Tuning a helical minibinder against archaeal ribosomal protein uS8

A proline in a surface loop, with methionines and a phenylalanine nearby, marks the site studied here on the archaeal small ribosomal subunit protein uS8. Facing it is a 63-residue minibinder with two helices. All structures and outcomes below come from computational prediction rather than measurement, and real binding may differ.

Target sequence: MTIITLNDALSTIKNYEVLGKEGCAIRPSSKLLIEVLKIFQKNNYIGDFEVIETVPGGEIKINLAHRINNCGVVKPRFYAKNNALMQWEMRYLPSMNFGLLVISTSKGIMTHKEAKENNLGGTLLAYIY

Starting binder sequence: DEDDEGLSPDERRMRRMARDMMNRLFRRLRRALRKGDLKRAERYARRIYENKYALFLSWLAQR

Here is the predicted structure of the unmutated complex.
Amino acid sequence: MTIITLNDALSTIKNYEVLGKEGCAIRPSSKLLIEVLKIFQKNNYIGDFEVIETVPGGEIKINLAHRINNCGVVKPRFYAKNNALMQWEMRYLPSMNFGLLVISTSKGIMTHKEAKENNLGGTLLAYIY
Amino acid sequence: DEDDEGLSPDERRMRRMARDMMNRLFRRLRRALRKGDLKRAERYARRIYENKYALFLSWLAQR
Repeated sequence: MTIITLNDALSTIKNYEVLGKEGCAIRPSSKLLIEVLKIFQKNNYIGDFEVIETVPGGEIKINLAHRINNCGVVKPRFYAKNNALMQWEMRYLPSMNFGLLVISTSKGIMTHKEAKENNLGGTLLAYIY
Repeated sequence: DEDDEGLSPDERRMRRMARDMMNRLFRRLRRALRKGDLKRAERYARRIYENKYALFLSWLAQR
């Protein structure tokens, strides 16, 4: 349910980025999607975004920054031990330290780099580069 | 040809992904130039420059 919604959202963002659009609207919103977008924003893949709760199910309006080469969900859901994060980086990203993986850990949703720094493993959710 | 020798399957995959990413950007740049869409052309050129720089830094960090 939640991973399907994330997949649709990231596909839409990717498609709008390819088309050169300045913005993107995603419905419905979800807590998971918002946390992923915070990571994308913090890492300069997108601009600001606004959550609009007056629409049924919520809506997120995203300013696109034209800095996304590709993004998507990780399928199937893989649990990654901390010491295996490098291998997953090699599998989904075009170079080491280029792009990022989004990981759900016991301490929250974070990047693979943050998880390594905190000696955490977690479930792989998404990639972007 | 020499770039593929001694590479693990994972390293080959990474290089292929990087090459495909850059090739798509160059194709889009060329298309924008043919159509006279200079705004798009500038965006693609900037992205190509930024990606090349980031890939180079990634390569240096691995040495």

That proline is target Pro94. In the starting design, Met14, Met17 and Ala18 of the binder's first helix gather around it, while binder Met21 lies against target Asn69, Phe98 and Tyr129. The second helix also covers Phe98 and extends arginines toward target Leu19, Glu22 and His66. Each trial mutates the parent, meaning the best binder so far, and is judged against it.

Trial 1 introduces p.Ala18Gln and p.Leu25Phe, and the variant ranks worse. Gln18 stays against target Pro94 and adds a hydrogen bond to its backbone, while position 25 only grazes target Asn69 with either side chain. On the other helix, binder Asn51 loses contact with target Phe98. A new hydrogen bond is evidently no guarantee of a better design.

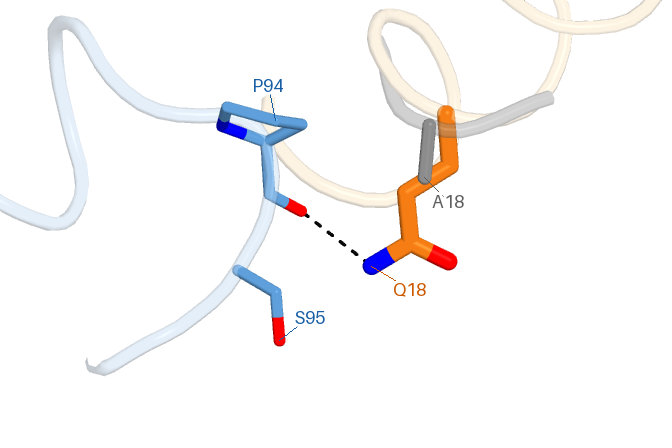
Binder p.Ala18Gln beside target Pro94 and Ser95, with the old side chain in gray, the new one in orange and target residues in blue. In every panel, a dashed line is a polar contact in that particular model; the discussion ignores those that don't recur across predictions.

Trial 2 combines p.Glu11Gln, p.Met14Phe, p.Asp20Arg and p.Met21Ile, and is computed to be strongly unfavorable. Flexible Met14 spans target Met90, Pro94, Ser95 and Met96, whereas the rigid phenylalanine misses both methionines. Ile21 keeps its predecessor's partners, and Gln11 and Arg20 have no lasting contact. Binder Ala18 also leaves Pro94, suggesting a poorer fit around the loop despite new hydrogen bonds from binder Arg13 to the target backbone.

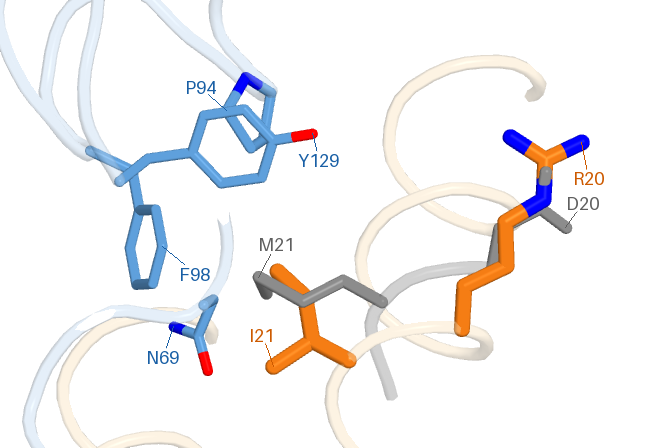
Binder p.Met21Ile and p.Asp20Arg with target Asn69, Pro94, Phe98 and Tyr129.

In trial 3, p.Met17Trp, p.Arg40Gln, p.Asn51Leu and p.Gln62Met together underperform badly in silico. The variant cannot be placed reliably on the target. In the parent, Met17 fits against target Tyr92, Leu93 and Pro94, and Asn51 hydrogen-bonds to target Asn69. Tryptophan may be too bulky and a leucine side chain cannot hydrogen-bond, but neither effect is isolated.

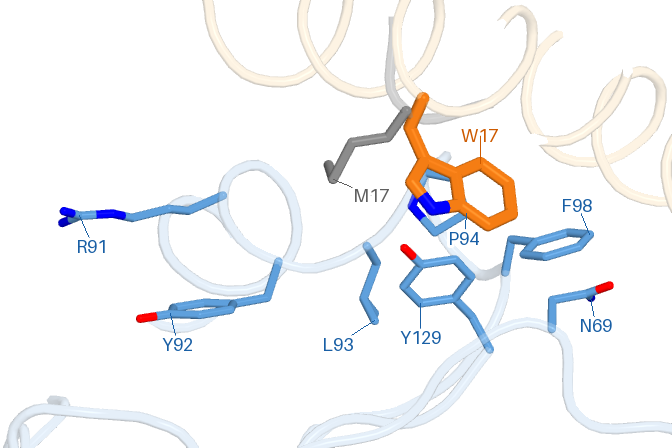
Binder p.Met17Trp, overlaid on the parent's pose, near target Tyr92, Leu93, Pro94 and Tyr129.

Trial 4, p.Met14Val with p.Arg24Leu, is inferior by the score. The shorter valine still meets target Met90 and Pro94 but falls short of Ser95 and Met96. Leu24 gives up only a glancing contact with target Asn69, so lost reach at position 14 is the likelier cause.

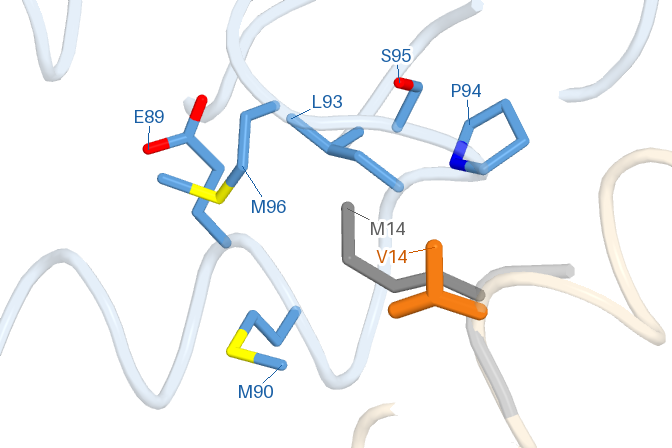
Binder p.Met14Val facing target Met90, Pro94, Ser95 and Met96.

Trial 5 makes p.Ser8Tyr, p.Glu11Ser, p.Ala18Ile and p.Leu55Ala, which are predicted to impair binding severely. No dependable arrangement of the complex emerges. Judging from the parent, isoleucine may crowd target Pro94, while trimming Leu55 removes hydrophobic surface that covers target Phe98. Binder Ser8 and Glu11 have only faint contact with target Met90 to lose.

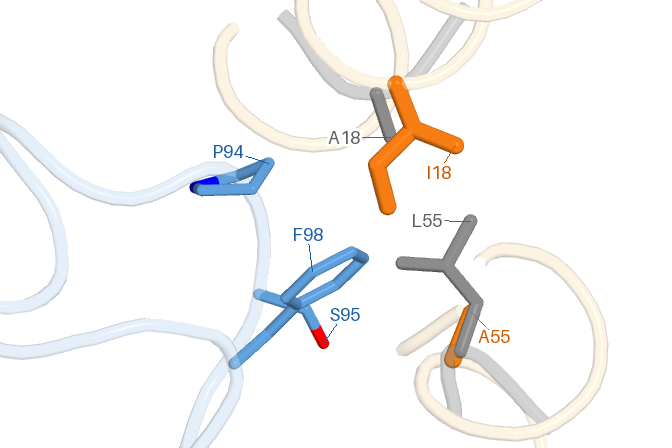
Binder p.Ala18Ile and p.Leu55Ala with target Pro94, Ser95 and Phe98.

Trial 6 introduces p.Arg13His and p.Leu57Lys, and the variant ranks better. His13 rests against target Arg91, as the arginine does, and adds a hydrogen bond to its backbone. Binder Met14 now also reaches target Leu93. A mostly neutral histidine plausibly suits a positively charged neighbor better, although Lys57, which has no stable target contact, could contribute indirectly. Both mutations pass into the new parent.

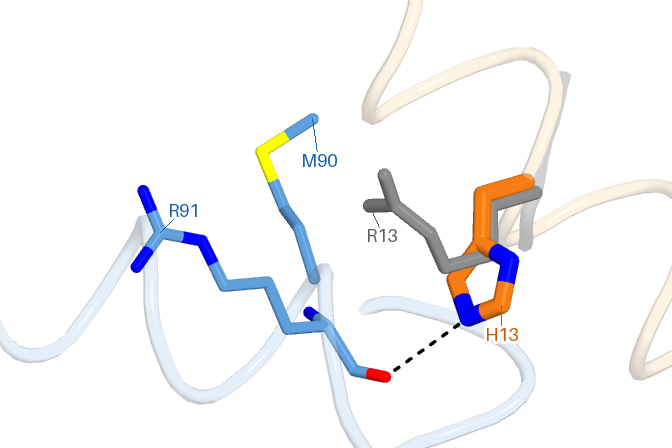
Binder p.Arg13His next to target Met90 and Arg91.

Trial 7 brings p.Met14Phe, p.Tyr44Phe and p.Ala54Glu, and ranks far worse. Phe14 retains all of the methionine's partners this time, Glu54 lies against target Phe98 as alanine does, and Phe44 loses only a marginal touch on target Val18. Some contacts are even gained elsewhere, so the contacts do not explain the drop.

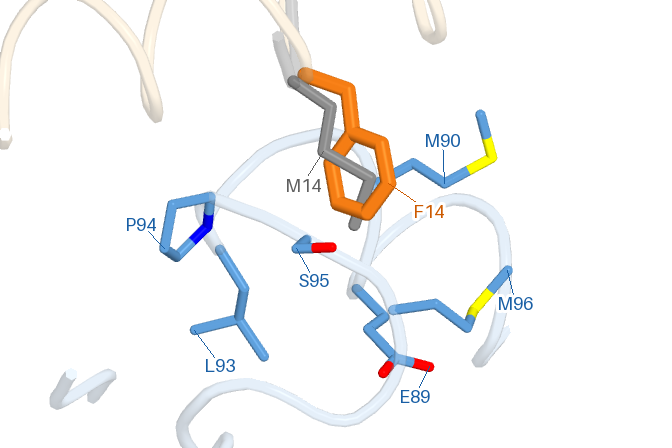
Binder p.Met14Phe among target Met90, Leu93, Pro94, Ser95 and Met96.

Trial 8 applies p.Met14Arg, p.Ala18Gly, p.Arg47Ala and p.Glu50Asp, a set computed to be highly unfavorable. Arg14 hydrogen-bonds to the backbone of target Leu93 and Ser95, but places a charge in a largely nonpolar patch. Gly18 hardly reaches target Pro94, and Asp50 loses a faint contact with target Arg67. Ala47 forfeits a salt bridge to target Glu17 and hydrogen bonds to the backbone of target His66 and Ile68. The damage probably involves both helices.

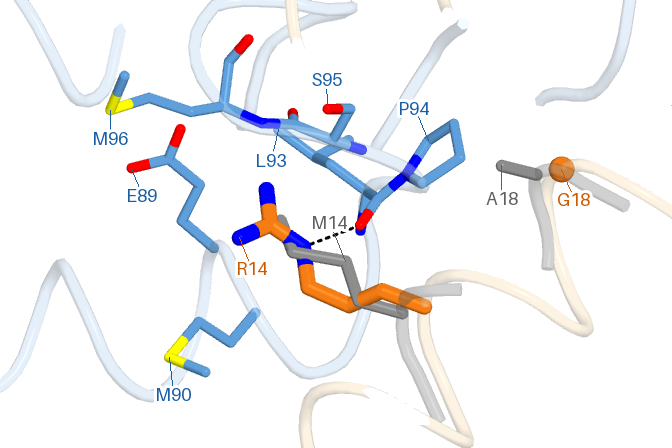
Binder p.Met14Arg and p.Ala18Gly with target Met90, Leu93, Pro94 and Ser95.

In trial 9, p.His13Phe, p.Met17Trp and p.Ser58His give a design far inferior by the score. Its position on the target is uncertain, leaving only the parent's contacts as a guide. A phenyl ring cannot replace the histidine's hydrogen bond to target Arg91, and tryptophan may again crowd the loop. Histidine may also be too large to copy the hydrogen bonds from Ser58 to target Ser95 and the Met96 backbone.

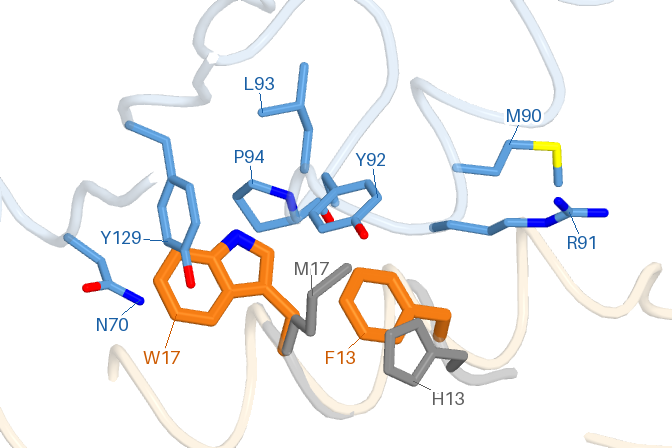
Binder p.Met17Trp and p.His13Phe, overlaid on the parent's pose, near target Arg91, Tyr92 and Pro94.

Trial 10 tests p.Ser8Tyr, p.Leu55Gln and p.Gln62Ile, and underperforms in silico by a wide margin. Polar Gln55 lets go of target Phe98, Ile62 scarcely meets target Met96, and Tyr8 finds no lasting partner. Binder Glu11 also slips off target Met90. As in trial 5, the result is consistent with the Phe98 ring favoring a sizeable hydrophobic neighbor at position 55.

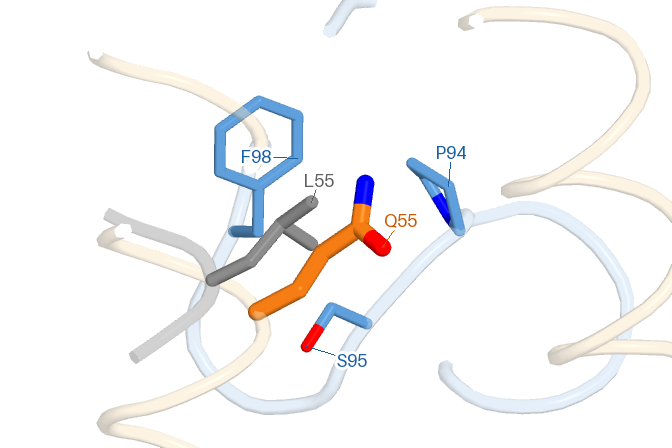
Binder p.Leu55Gln with target Pro94, Ser95 and Phe98.

Trial 11 combines p.Arg43Leu, p.Tyr44Phe, p.Tyr53Glu and p.Ala54Glu, and outperforms the parent in silico. Leu43 gives up a salt bridge with target Glu22 but stays against target His66. Phe44 brushes target Val18, Glu53 has no stable partner, and Glu54 remains on target Phe98. Binder Arg47 trades its salt bridge to target Glu17 for contact with target Arg67, while binder Met17 and Arg40 gain packing against target Tyr129 and Leu19, respectively.

Better packing may outweigh the lost salt bridges, which are often worth little when exposed to water. All four mutations are carried forward. Two of them also appear in trial 7, which casts suspicion on p.Met14Phe there.

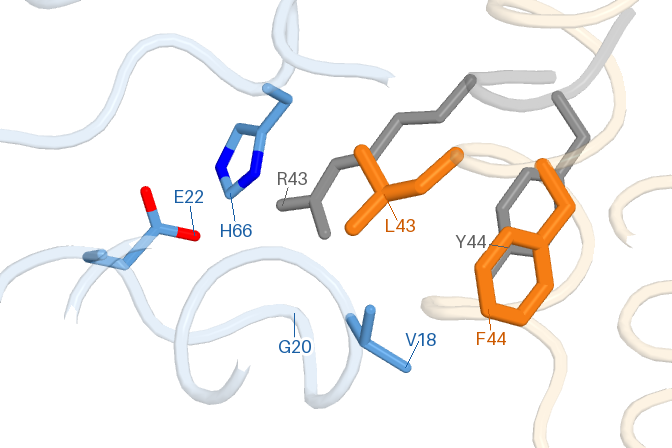
Binder p.Arg43Leu and p.Tyr44Phe with target Val18, Gly20, Glu22 and His66.

Trial 12, with p.Asp10Tyr, p.His13Leu and p.Arg47His, is predicted to impair binding greatly. The variant has no trustworthy placement. In the parent, Asp10 touches target Met90, while His13 and Arg47 hydrogen-bond to the backbone of target Arg91 and His66, respectively. Leucine lacks a polar group and histidine lacks arginine's length, so both anchors may be lost together.

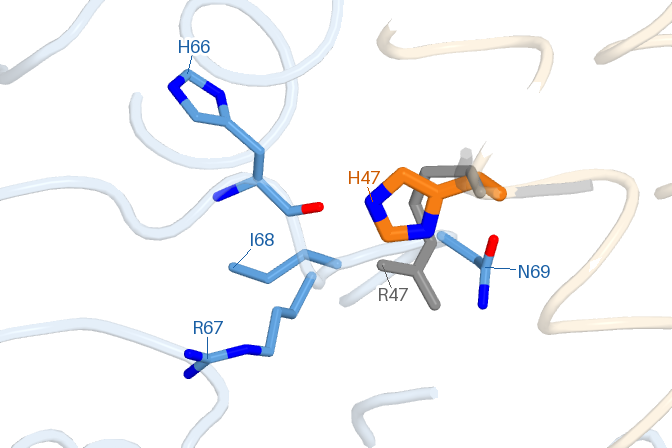
Binder p.Arg47His, overlaid on the parent's pose, beside target His66, Arg67, Ile68 and Asn69.

Trial 13 makes p.Asp10Ser, p.Met14Pro, p.Met21Leu and p.Arg40Gln, and ranks much worse. Ser10 nearly loses target Met90, Pro14 no longer reaches target Ser95 or Met96, and binder Leu21 and Ala18 both come off target Pro94. Gln40 still hydrogen-bonds to the target backbone, at Leu19 instead of Val18. Proline tends to distort helices, which could account for the general loosening along the first helix.

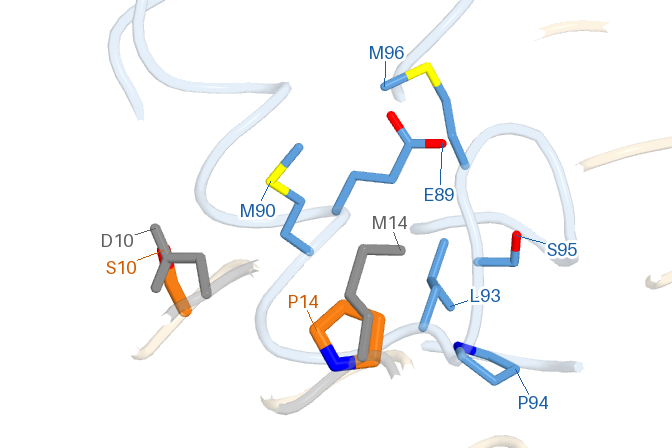
Binder p.Met14Pro and p.Asp10Ser with target Met90, Pro94, Ser95 and Met96.

Trial 14 brings p.Lys35Ala, p.Lys39Arg and p.Arg63Gln, and is superior by the score. Arg39 keeps the lysine's salt bridge with target Glu22 and adds a hydrogen bond to the backbone of target Gly20, as its broad guanidinium group can serve several partners at once. This is the likeliest source of the gain, since positions 35 and 63 make no lasting target contact before or after. All three mutations join the parent.

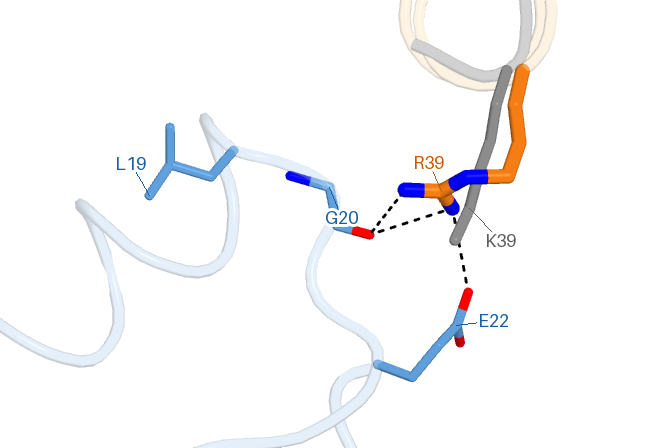
Binder p.Lys39Arg near target Leu19, Gly20 and Glu22.

In trial 15, p.Ala18Asn, p.Met21Gln, p.Arg24Lys and p.Phe44Trp are computed to be very unfavorable. The modelled complex is too uncertain to show new contacts. In the parent, Ala18 meets target Pro94 and Met21 nestles among target Asn69, Pro94, Phe98 and Tyr129, whereas positions 24 and 44 are peripheral. Burying polar amides in that mostly hydrophobic center is a plausible cost.

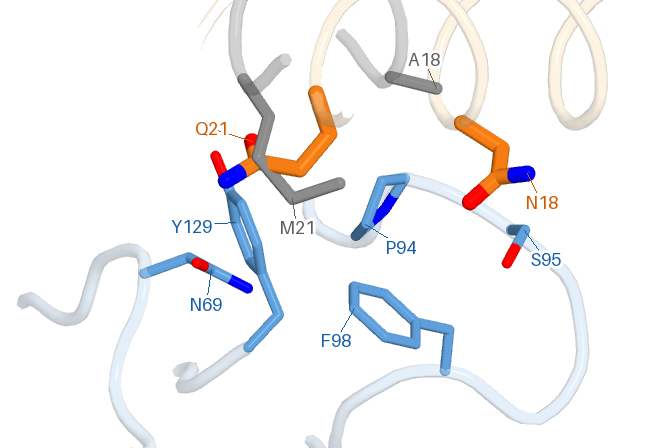
Binder p.Met21Gln and p.Ala18Asn with target Asn69, Pro94, Phe98 and Tyr129.

Trial 16 pairs p.Met14Ile with p.Arg28Trp and underperforms in silico. Trp28 touches target Val18 just as arginine does. Ile14 preserves most of the methionine's contacts but misses target Met96. This echoes valine in trial 4 and suggests that a branched hydrophobic side chain cannot match methionine's shape and reach.

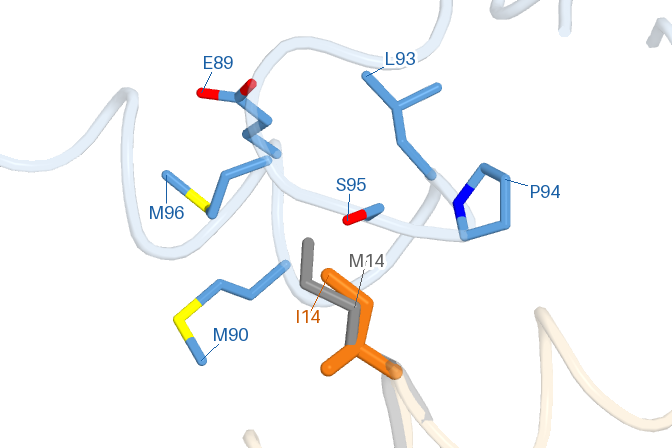
Binder p.Met14Ile facing target Met90, Leu93, Pro94, Ser95 and Met96.

Trial 17, p.Arg47Asn with p.Glu54Gln, is predicted to impair binding sharply. Asn47 keeps the hydrogen bond to the backbone of target His66 but loses target Arg67 and Asn69. Binder Arg39 and Arg40 lose their bonds to target Gly20 and Val18, though binder Arg28 gains one to the Asn69 backbone. Gln54 stays on target Phe98. Shortening residue 47 seems the main problem, but the lost charge at position 54 may matter too.

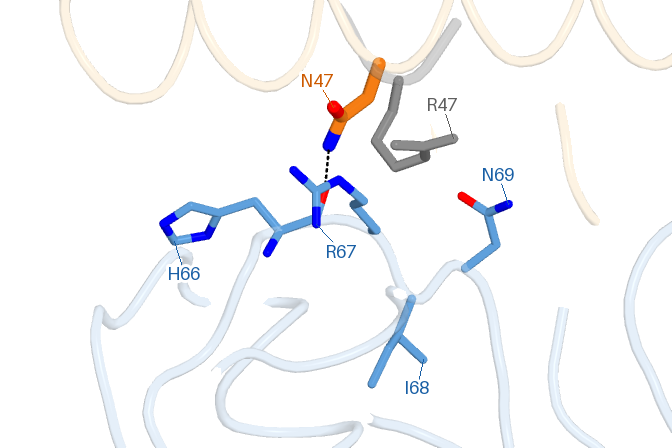
Binder p.Arg47Asn beside target His66, Arg67, Ile68 and Asn69.

Trial 18 applies p.His13Val and p.Arg47Met, and ranks far worse. The prediction does not settle on a reliable complex. Valine cannot supply the histidine's hydrogen bond to target Arg91, and methionine, though long, cannot donate arginine's bonds to target His66 and Asn69. As in trial 12, the two positions change together, so their shares cannot be separated.

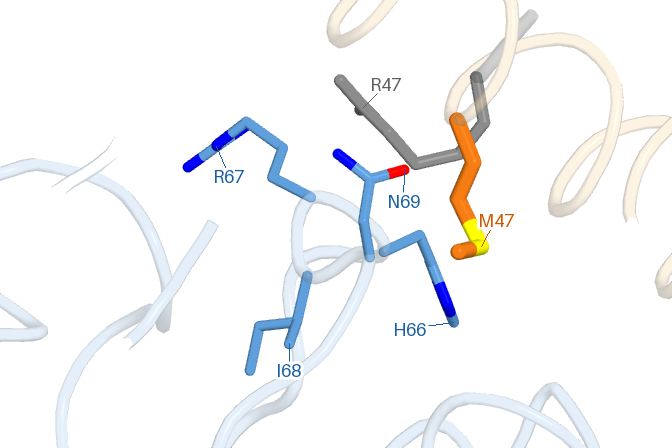
Binder p.Arg47Met, overlaid on the parent's pose, with target His66, Arg67, Ile68 and Asn69.

The best design overall comes from trial 14. It ranks far better than the start and has a confidently predicted interface. It carries p.Arg13His, p.Lys35Ala, p.Lys39Arg, p.Arg43Leu, p.Tyr44Phe, p.Tyr53Glu, p.Ala54Glu, p.Leu57Lys and p.Arg63Gln.

Final binder sequence: DEDDEGLSPDERHMRRMARDMMNRLFRRLRRALRAGDLRRAELFARRIYENKEELFKSWLAQQ

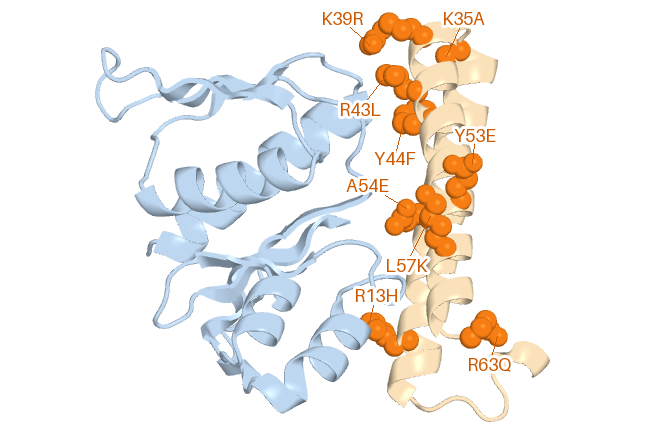
The whole final complex, with the target in pale blue, the binder in pale orange and side chains that differ from the start as orange spheres.

Because every trial changes several residues, the preferences at single positions are inferences. The predictions favor a close, flexible hydrophobic fit around target Pro94 and Phe98: methionines at binder positions 14, 17 and 21, a small alanine at 18 and leucine at 55. Around this center they favor polar side chains that reach the target backbone: binder His13 to target Arg91, Arg39 to Gly20 with a salt bridge to Glu22, and Arg47 to His66 with further contacts at Arg67 and Asn69. Binder Arg40, Asn51 and Ser58 also supply hydrogen bonds, though the evidence for them is thinner. Binder positions 43 and 54 are more permissive, accepting leucine and glutamate.

The predictions argue against branched, cyclic or charged replacements for binder Met14, tryptophan at 17, resizing Ala18, and polar residues at 21 or 55. They likewise disfavor nonpolar side chains at 13, and anything at 47 that gives up arginine's reach or its hydrogen bonds.